# A minibinder for a helix-turn-helix protein from Algoriphagus

The surface that the binder covers on this target, a helix-turn-helix protein from Algoriphagus, is built from helices, neighbouring strands and the loops around them. It mixes nonpolar side chains with charged and polar ones.

Target sequence, which may be one domain of the protein: MNRDIFVKIGKIESALHWVEKSQLIDFAHEVNVLFLEEKILFRILEANSFELTVRITQGKPENLPTKSTKELSLVAKNLFGKYFPYHQIQTRAIPYREIPAKEIRPVTIKTRLKEQGISLNQIARETGIPRAQIYDWVQGVEPLNAVTRAMFYYMLK

Starting binder, a helical design of 70 residues: SEEEKEEKKEIFRLMRMIIKKAKNTEELEEAIIIILEVIEEEGIGITEEEIIEFLISTYKEFEKKEEEEE

All structures and effects on binding here are computed predictions, not measurements. Each step makes one or two replacements in the parent, meaning the best design so far. Replaced residues always belong to the binder.

1. Valine 38 goes to lysine and glutamate 42 to tyrosine, both in helix 2. The starting binder cannot be placed reliably on the target, so neither old residue has known contacts. Is this variant predicted to be a stronger binder? No, a weaker one. Its placement is also uncertain, leaving no contacts to explain the result, and the starting design remains the parent.

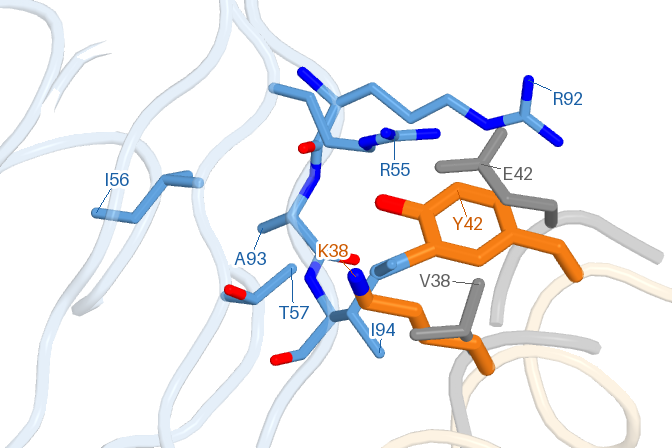
Valine 38 to lysine and glutamate 42 to tyrosine, with the old binder laid onto the new pose, old side chains in gray, new ones in orange, and target residues including Arg55, Thr57 and Arg92 in blue. Only one of the repeated predictions is pictured each time, with dashes for its possible hydrogen bonds; some don't hold up in repeat predictions, and the text doesn't count them.

2. In helix 3, glutamate 63 goes to valine and glutamate 66 to alanine, again with no known contacts beforehand. Is this version expected to bind better than the parent? No, it is predicted to be the poorer binder. It has no dependable pose from which to read a cause, and both replacements are dropped.

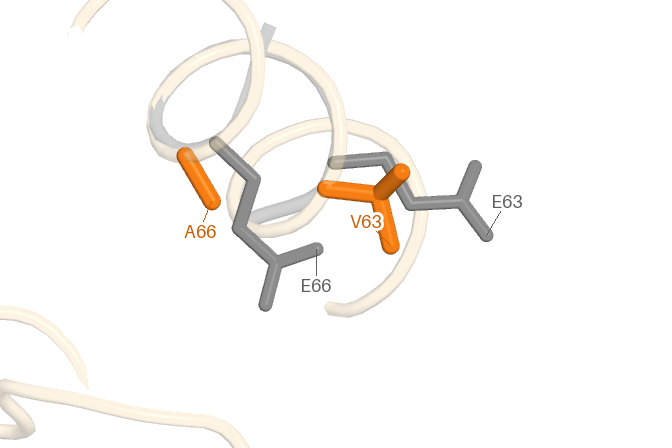
Glutamate 63 to valine and glutamate 66 to alanine, with the old binder laid onto the new pose and no target residue near enough to draw.

3. Consider glutamate 42 to aspartate alone, in helix 2 of the still unplaced binder. Does it raise, lower or preserve predicted binding? It raises it. The binder now takes a defined position, with Asp42 resting against target Asn145 and Ala146 and hydrogen bonding to the backbone of Ala146 and Val147. The shorter side chain probably sets its carboxylate neatly against the free backbone NH groups at the start of that target helix. This variant becomes the parent.

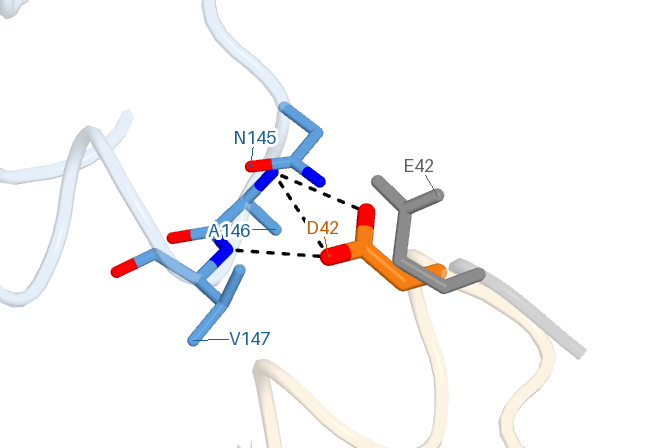
Glutamate 42 to aspartate, with target Asn145, Ala146 and Val147.

4. In helix 2, Glu40 lies against the like-charged target Glu62, while Glu41 touches target Ala146 and forms a salt bridge with Arg149. True or false: changing glutamate 40 to leucine and glutamate 41 to lysine costs binding? True, much of the predicted binding is lost, along with any reliable pose. A lysine facing target Arg149 could turn attraction into repulsion, though the two replacements cannot be separated. The parent stays.

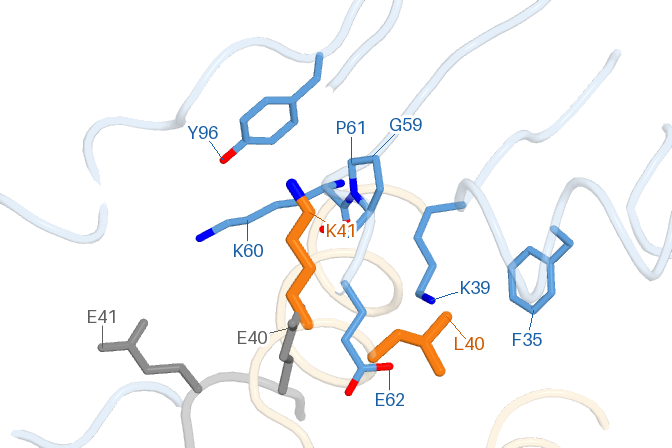
Glutamate 40 to leucine and glutamate 41 to lysine, laid onto the earlier design's pose, with target Lys39, Lys60, Glu62 and Tyr96.

5. Met17 in helix 1 nestles against target Thr127, Met151 and Met155, and Leu55 in helix 3 meets target Val7. Methionine 17 to phenylalanine with leucine 55 to tyrosine: good idea or bad idea? Bad idea; predicted binding drops sharply, and the pair is discarded. The binder's position becomes uncertain. Rigid aromatic rings may fit poorly where more adaptable side chains sit, but either replacement could be responsible.

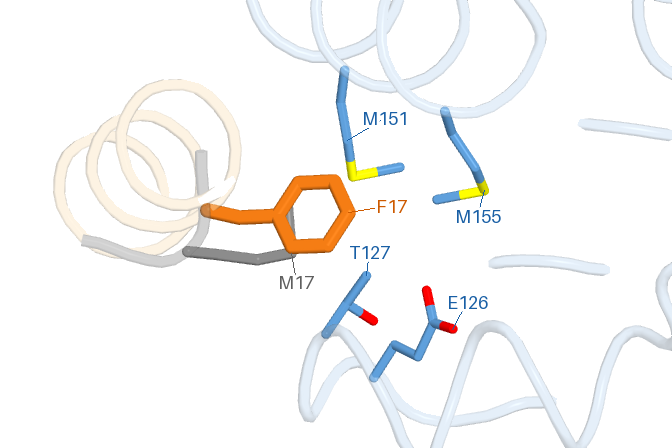
Methionine 17 to phenylalanine, with target Glu126, Thr127, Met151 and Met155.

6. In helix 3, isoleucine 51 goes to valine and leucine 55 to glutamine. Ile51 only grazes target Phe35, while Leu55 contacts target Val7. Is the variant a weaker or stronger partner? Far weaker, the prediction suggests, so the parent stands. No clear pose remains. A plausible reading is that trimming one nonpolar side chain and making another polar undermines this face of the helix.

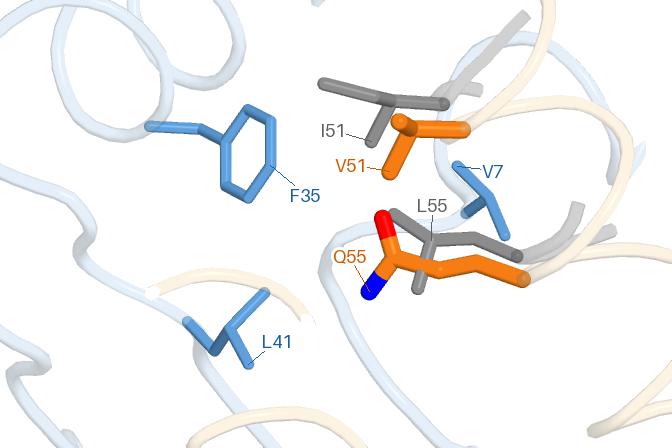
Isoleucine 51 to valine and leucine 55 to glutamine, laid onto the earlier design's pose, with target Val7, Phe35 and Leu41.

7. This step changes glutamate 26 to glutamine and valine 38 to threonine in helix 2. Glu26 forms a salt bridge with target Arg55, and Val38 sits against target Ala146 and Val147. Is the variant a stronger binder? No, it is predicted to be weaker and is not kept. Its pose is unresolved, so the cause is conjecture: the missing charge, a hydroxyl facing nonpolar side chains, or both.

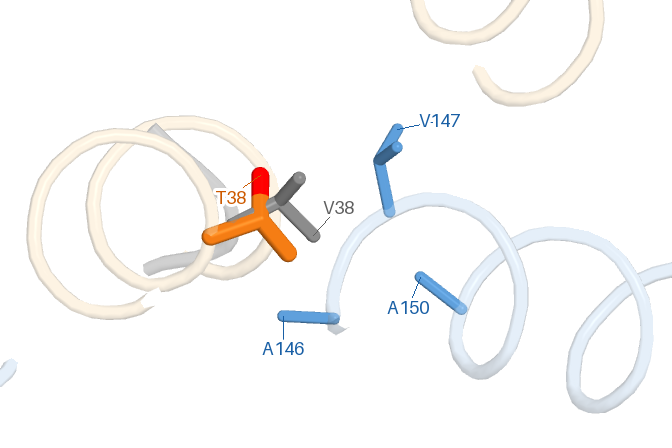
Valine 38 to threonine, with target Ala146, Val147 and Ala150.

8. Lys60 in helix 3 makes no consistent contact with the target. Does changing lysine 60 to phenylalanine give a better binder than the parent? No, it is predicted to give a much poorer one, and the lysine stays. The variant cannot be positioned with confidence, and the contacts do not explain why.

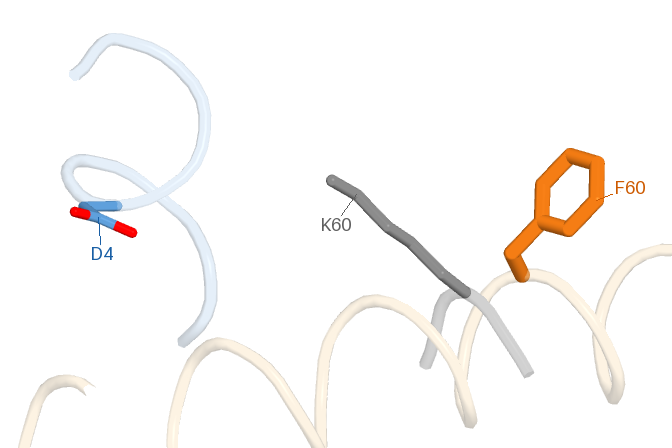
Lysine 60 to phenylalanine, with target Asp4.

9. Consider isoleucine 33 to leucine in helix 2 with glutamate 53 to aspartate in helix 3. Ile33 touches target Thr57 and Gly59, while Glu53 has no regular target partner. Does the pair raise, lower or preserve binding? It raises predicted binding greatly. Leu33 keeps those contacts and also reaches target Lys39, Leu41 and Gln58. Binder Glu29 gains contact with target Leu41 and a salt bridge to Arg43, and binder Glu40 pairs with target Lys39, although binder Leu14 leaves target Val147. Leucine, which branches farther from the backbone, may fit the strand surface better. Asp53 has no lasting contact, but its contribution cannot be excluded. Both are carried forward.

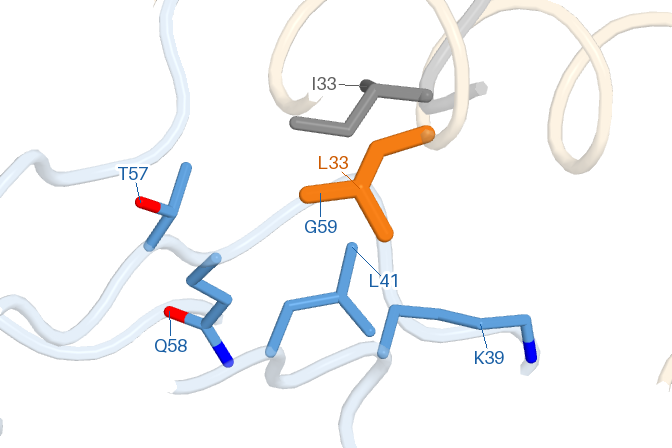
Isoleucine 33 to leucine, with target Lys39, Leu41, Thr57, Gln58 and Gly59.

10. Glu40 in helix 2 now pairs with target Lys39 while still lying against the like-charged Glu62. True or false: glutamate 40 to arginine costs binding? False; predicted binding is retained at about the same level. Arg40 touches target Glu62 and hydrogen bonds to its backbone, while binder Glu10 and Lys21 reach target Val147 and Met155, respectively. Losing a salt bridge may offset the relief from repulsion. The parent keeps glutamate.

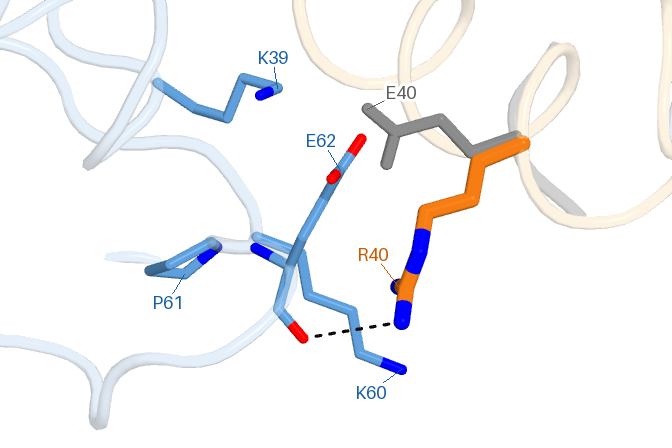
Glutamate 40 to arginine, with target Lys39, Lys60, Pro61 and Glu62.

11. Leu14 in helix 1 contacts target Ala150 and Met151, and Val38 in helix 2 contacts target Ala146 and Val147. Leucine 14 to glutamine with valine 38 to alanine: good idea or bad idea? Good idea; predicted affinity rises. Gln14 lies against target Ile129, Val147 and Met151 and hydrogen bonds to Thr148, while Ala38 keeps the valine's partners. Binder Arg13 reaches target Gly128 and binder Ile18 reaches target Ala150, as binder Ile56 leaves target Asp4. The amide may supply a well-placed polar anchor, and the smaller alanine may let the helices settle closer. Neither is tested alone, and both enter the parent.

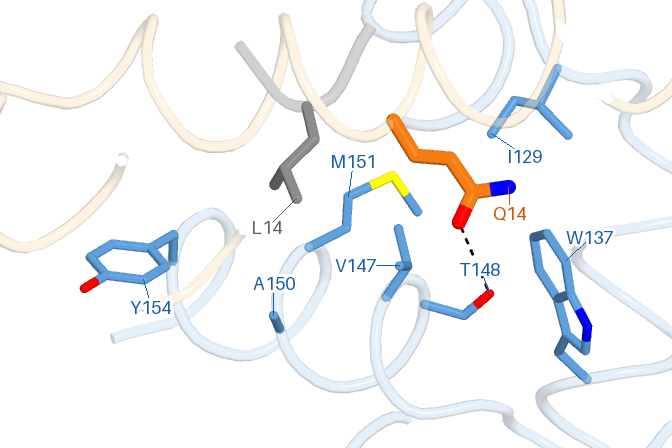
Leucine 14 to glutamine, with target Ile129, Val147, Thr148, Ala150 and Met151.

12. Methionine 17 goes to isoleucine in helix 1, and isoleucine 56 to leucine in helix 3. Met17 touches target Glu126, Thr127, Met151 and Met155, and Ile56 touches target Ile5. Is the variant a weaker or stronger partner? Apparently neither, by prediction. Ile17 keeps all but Glu126, and Leu56 still meets Ile5, though binder Gln14 loses target Ile129 and Val147. Similar nonpolar side chains seem to serve about equally here. The parent is unchanged.

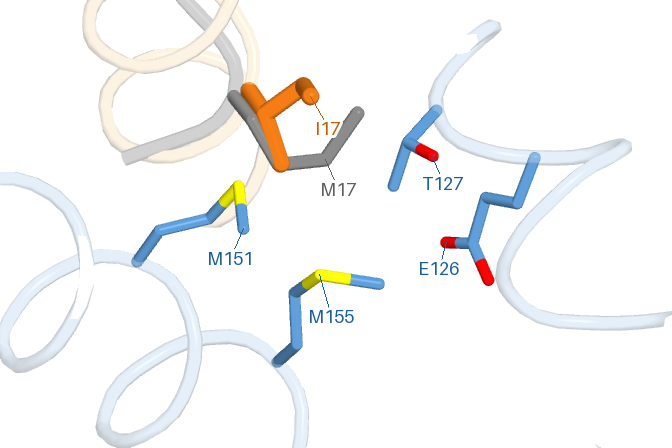
Methionine 17 to isoleucine, with target Glu126, Thr127, Met151 and Met155.

13. This step changes glutamine 14 to leucine in helix 1 and threonine 25 to glutamine in helix 2. Gln14 hydrogen bonds to target Thr148 amid Ile129, Val147 and Met151, while Thr25 touches target Arg43 and hydrogen bonds to Arg55. Is the variant a stronger binder? No, it is predicted to be far weaker and is set aside. Leu14 retains only target Met151, and Gln25 only target Arg43. The lost hydrogen bonds are a likely cause, though the share of each replacement is unknown.

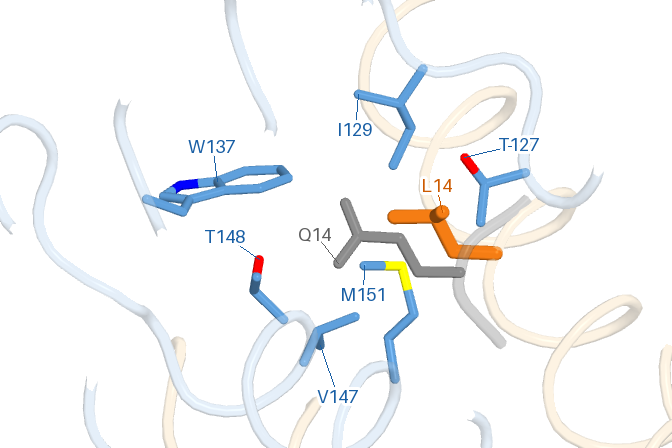
Glutamine 14 to leucine, with target Ile129, Val147, Thr148 and Met151.

14. Ile18 in helix 1 fits against target Ala150, Met151 and Tyr154, and Leu36 in helix 2 against target Phe35. Does isoleucine 18 to leucine, with leucine 36 to tyrosine, make a better binder than the parent? No, a much poorer one in the prediction, and neither is kept. Tyr36 still meets Phe35, but Leu18 holds only Met151, and binder Met17 loses target Met151 and Met155. The altered branching may loosen helix 1 from this patch, although the bulkier tyrosine could also contribute.

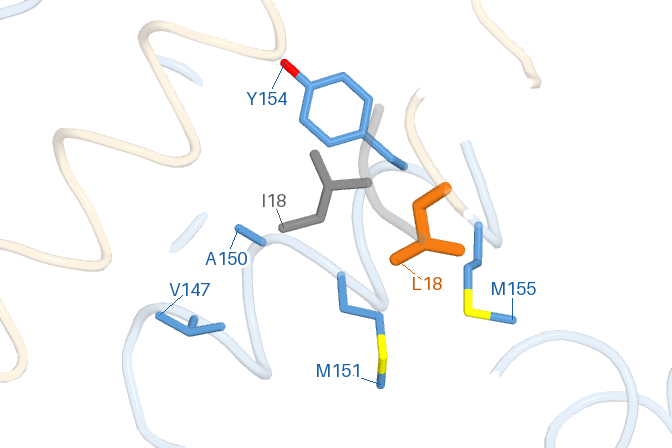
Isoleucine 18 to leucine, with target Ala150, Met151, Tyr154 and Met155.

15. Consider alanine 31 to glycine in helix 2 and isoleucine 52 to alanine in helix 3. Ala31 brushes target Tyr154, and Ile52 rests on target Ile5. Is binding raised, lowered or preserved? Predicted binding is lowered, so the parent stands. Both new residues keep those neighbours, yet binder Gln14 loses its hydrogen bond to target Thr148, and binder Met17 and Ile18 lose target Met151 and Ala150, respectively. Helix 2 gains contacts, including a salt bridge from Glu30 to target Lys157. The smaller residues may support the helical bundle less well, letting it shift.

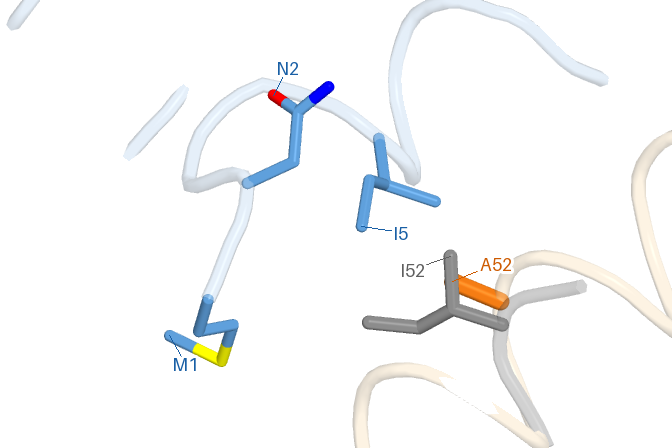
Isoleucine 52 to alanine, with target Met1, Asn2 and Ile5.

16. Tyr59 in helix 3 leans on target Ile9. True or false: tyrosine 59 to phenylalanine costs binding? False; computed binding stays about level. Phe59 makes only glancing contact with target Val7 and Arg43, which suggests that neither the hydroxyl nor the Ile9 contact matters much. The parent keeps tyrosine.

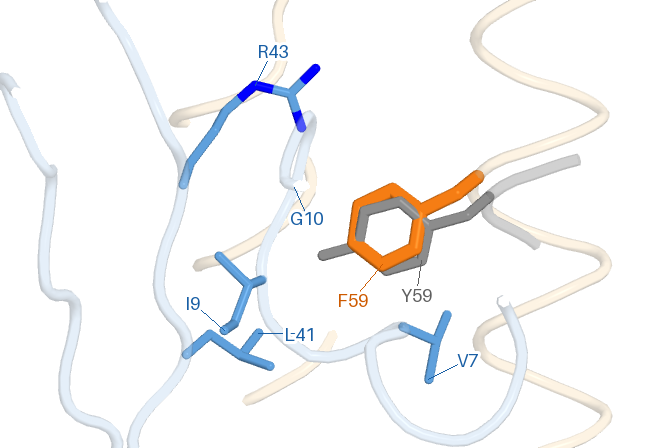
Tyrosine 59 to phenylalanine, with target Val7, Ile9, Leu41 and Arg43.

17. Ala22, in the loop after helix 1, has no persistent target contact. Alanine 22 to valine: good idea or bad idea? Neither, really; predicted binding holds steady. Val22 just skims target Tyr154, probably too lightly to matter. Other contacts rearrange, including a new salt bridge from binder Glu27 to target Lys157, with no apparent net benefit. Alanine stays.

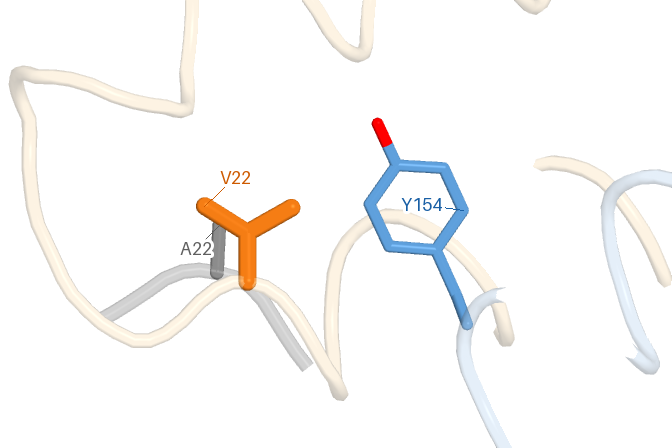
Alanine 22 to valine, with target Tyr154.

18. Leucine 55 goes to isoleucine in helix 3, where the parent's leucine now touches target Phe35. Is the variant a weaker or stronger partner? Apparently neither, as modelled. Ile55 contacts both target Val7 and Phe35. An aliphatic side chain of the same size seems to suit this nonpolar spot equally well, and the parent is retained.

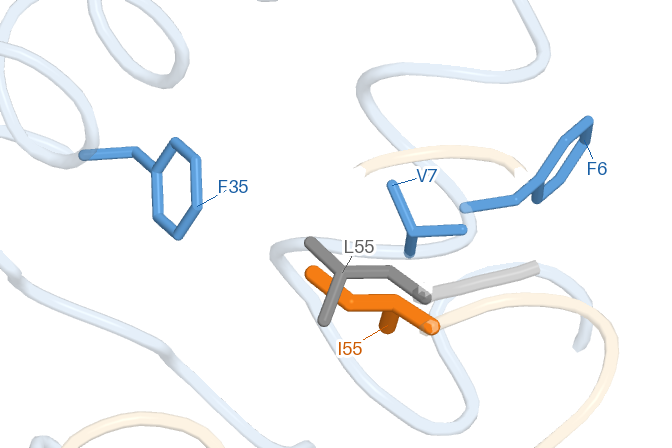
Leucine 55 to isoleucine, with target Phe6, Val7 and Phe35.

19. Isoleucine 18 goes to asparagine in helix 1, where the isoleucine lies against target Ala150, Met151 and Tyr154. Is this variant a stronger binder? No, it is predicted to be weaker and is not adopted. Asn18 keeps Ala150 and Tyr154 but loses Met151, and binder Glu48 comes near the like-charged target Asp4. As with the leucine in step 14, departing from isoleucine's shape leaves the patch less fully covered, and a polar amide probably suits it poorly.

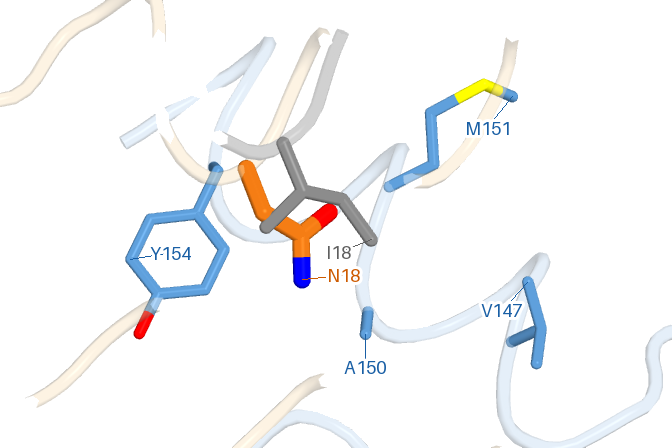
Isoleucine 18 to asparagine, with target Val147, Ala150, Met151 and Tyr154.

The best design overall comes from step 11. It carries leucine 14 to glutamine, isoleucine 33 to leucine, valine 38 to alanine, glutamate 42 to aspartate and glutamate 53 to aspartate. It is predicted to bind far better than the start, with a confidently modelled interface.

Final sequence: SEEEKEEKKEIFRQMRMIIKKAKNTEELEEAILIILEAIEEDGIGITEEEIIDFLISTYKEFEKKEEEEE

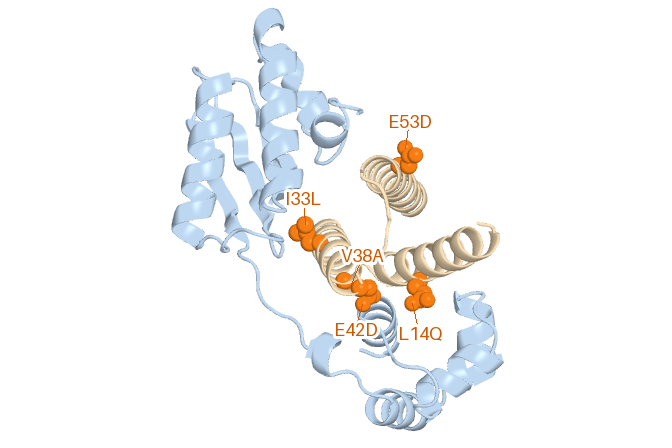
The whole final complex, with the target in pale blue, the binder in pale orange and the side chains that differ from the start as orange spheres.

The predictions favor a binder that holds both the target helix running from Ala146 to Met155 and the nearby strands. At the start of that helix they favor aspartate at binder position 42, bonded to the backbone, which is the only gain traced to a single replacement. Beside it, binder Glu41 pairs with target Arg149, and a small nonpolar residue fits at 38. Farther along, they favor a hydrogen-bonding glutamine at 14, methionine or isoleucine at 17, and isoleucine at 18. Over the strands they favor leucine at 33, with binder Thr25, Glu26 and Glu29 offering polar and acidic partners to target arginines. Helix 3 brings nonpolar side chains at 52, 55 and 56 to target Ile5 and Phe35.

There is predicted latitude for arginine at binder position 40, valine at 22, isoleucine at 55, leucine at 56 and phenylalanine at 59. Single replacements argue against asparagine at 18 and phenylalanine at 60. Paired replacements, less conclusively, argue against reversing the charge at 41, removing it at 26, aromatic rings at 17 or 55, polar residues at 38 or 55, and shrinking 31 and 52 together.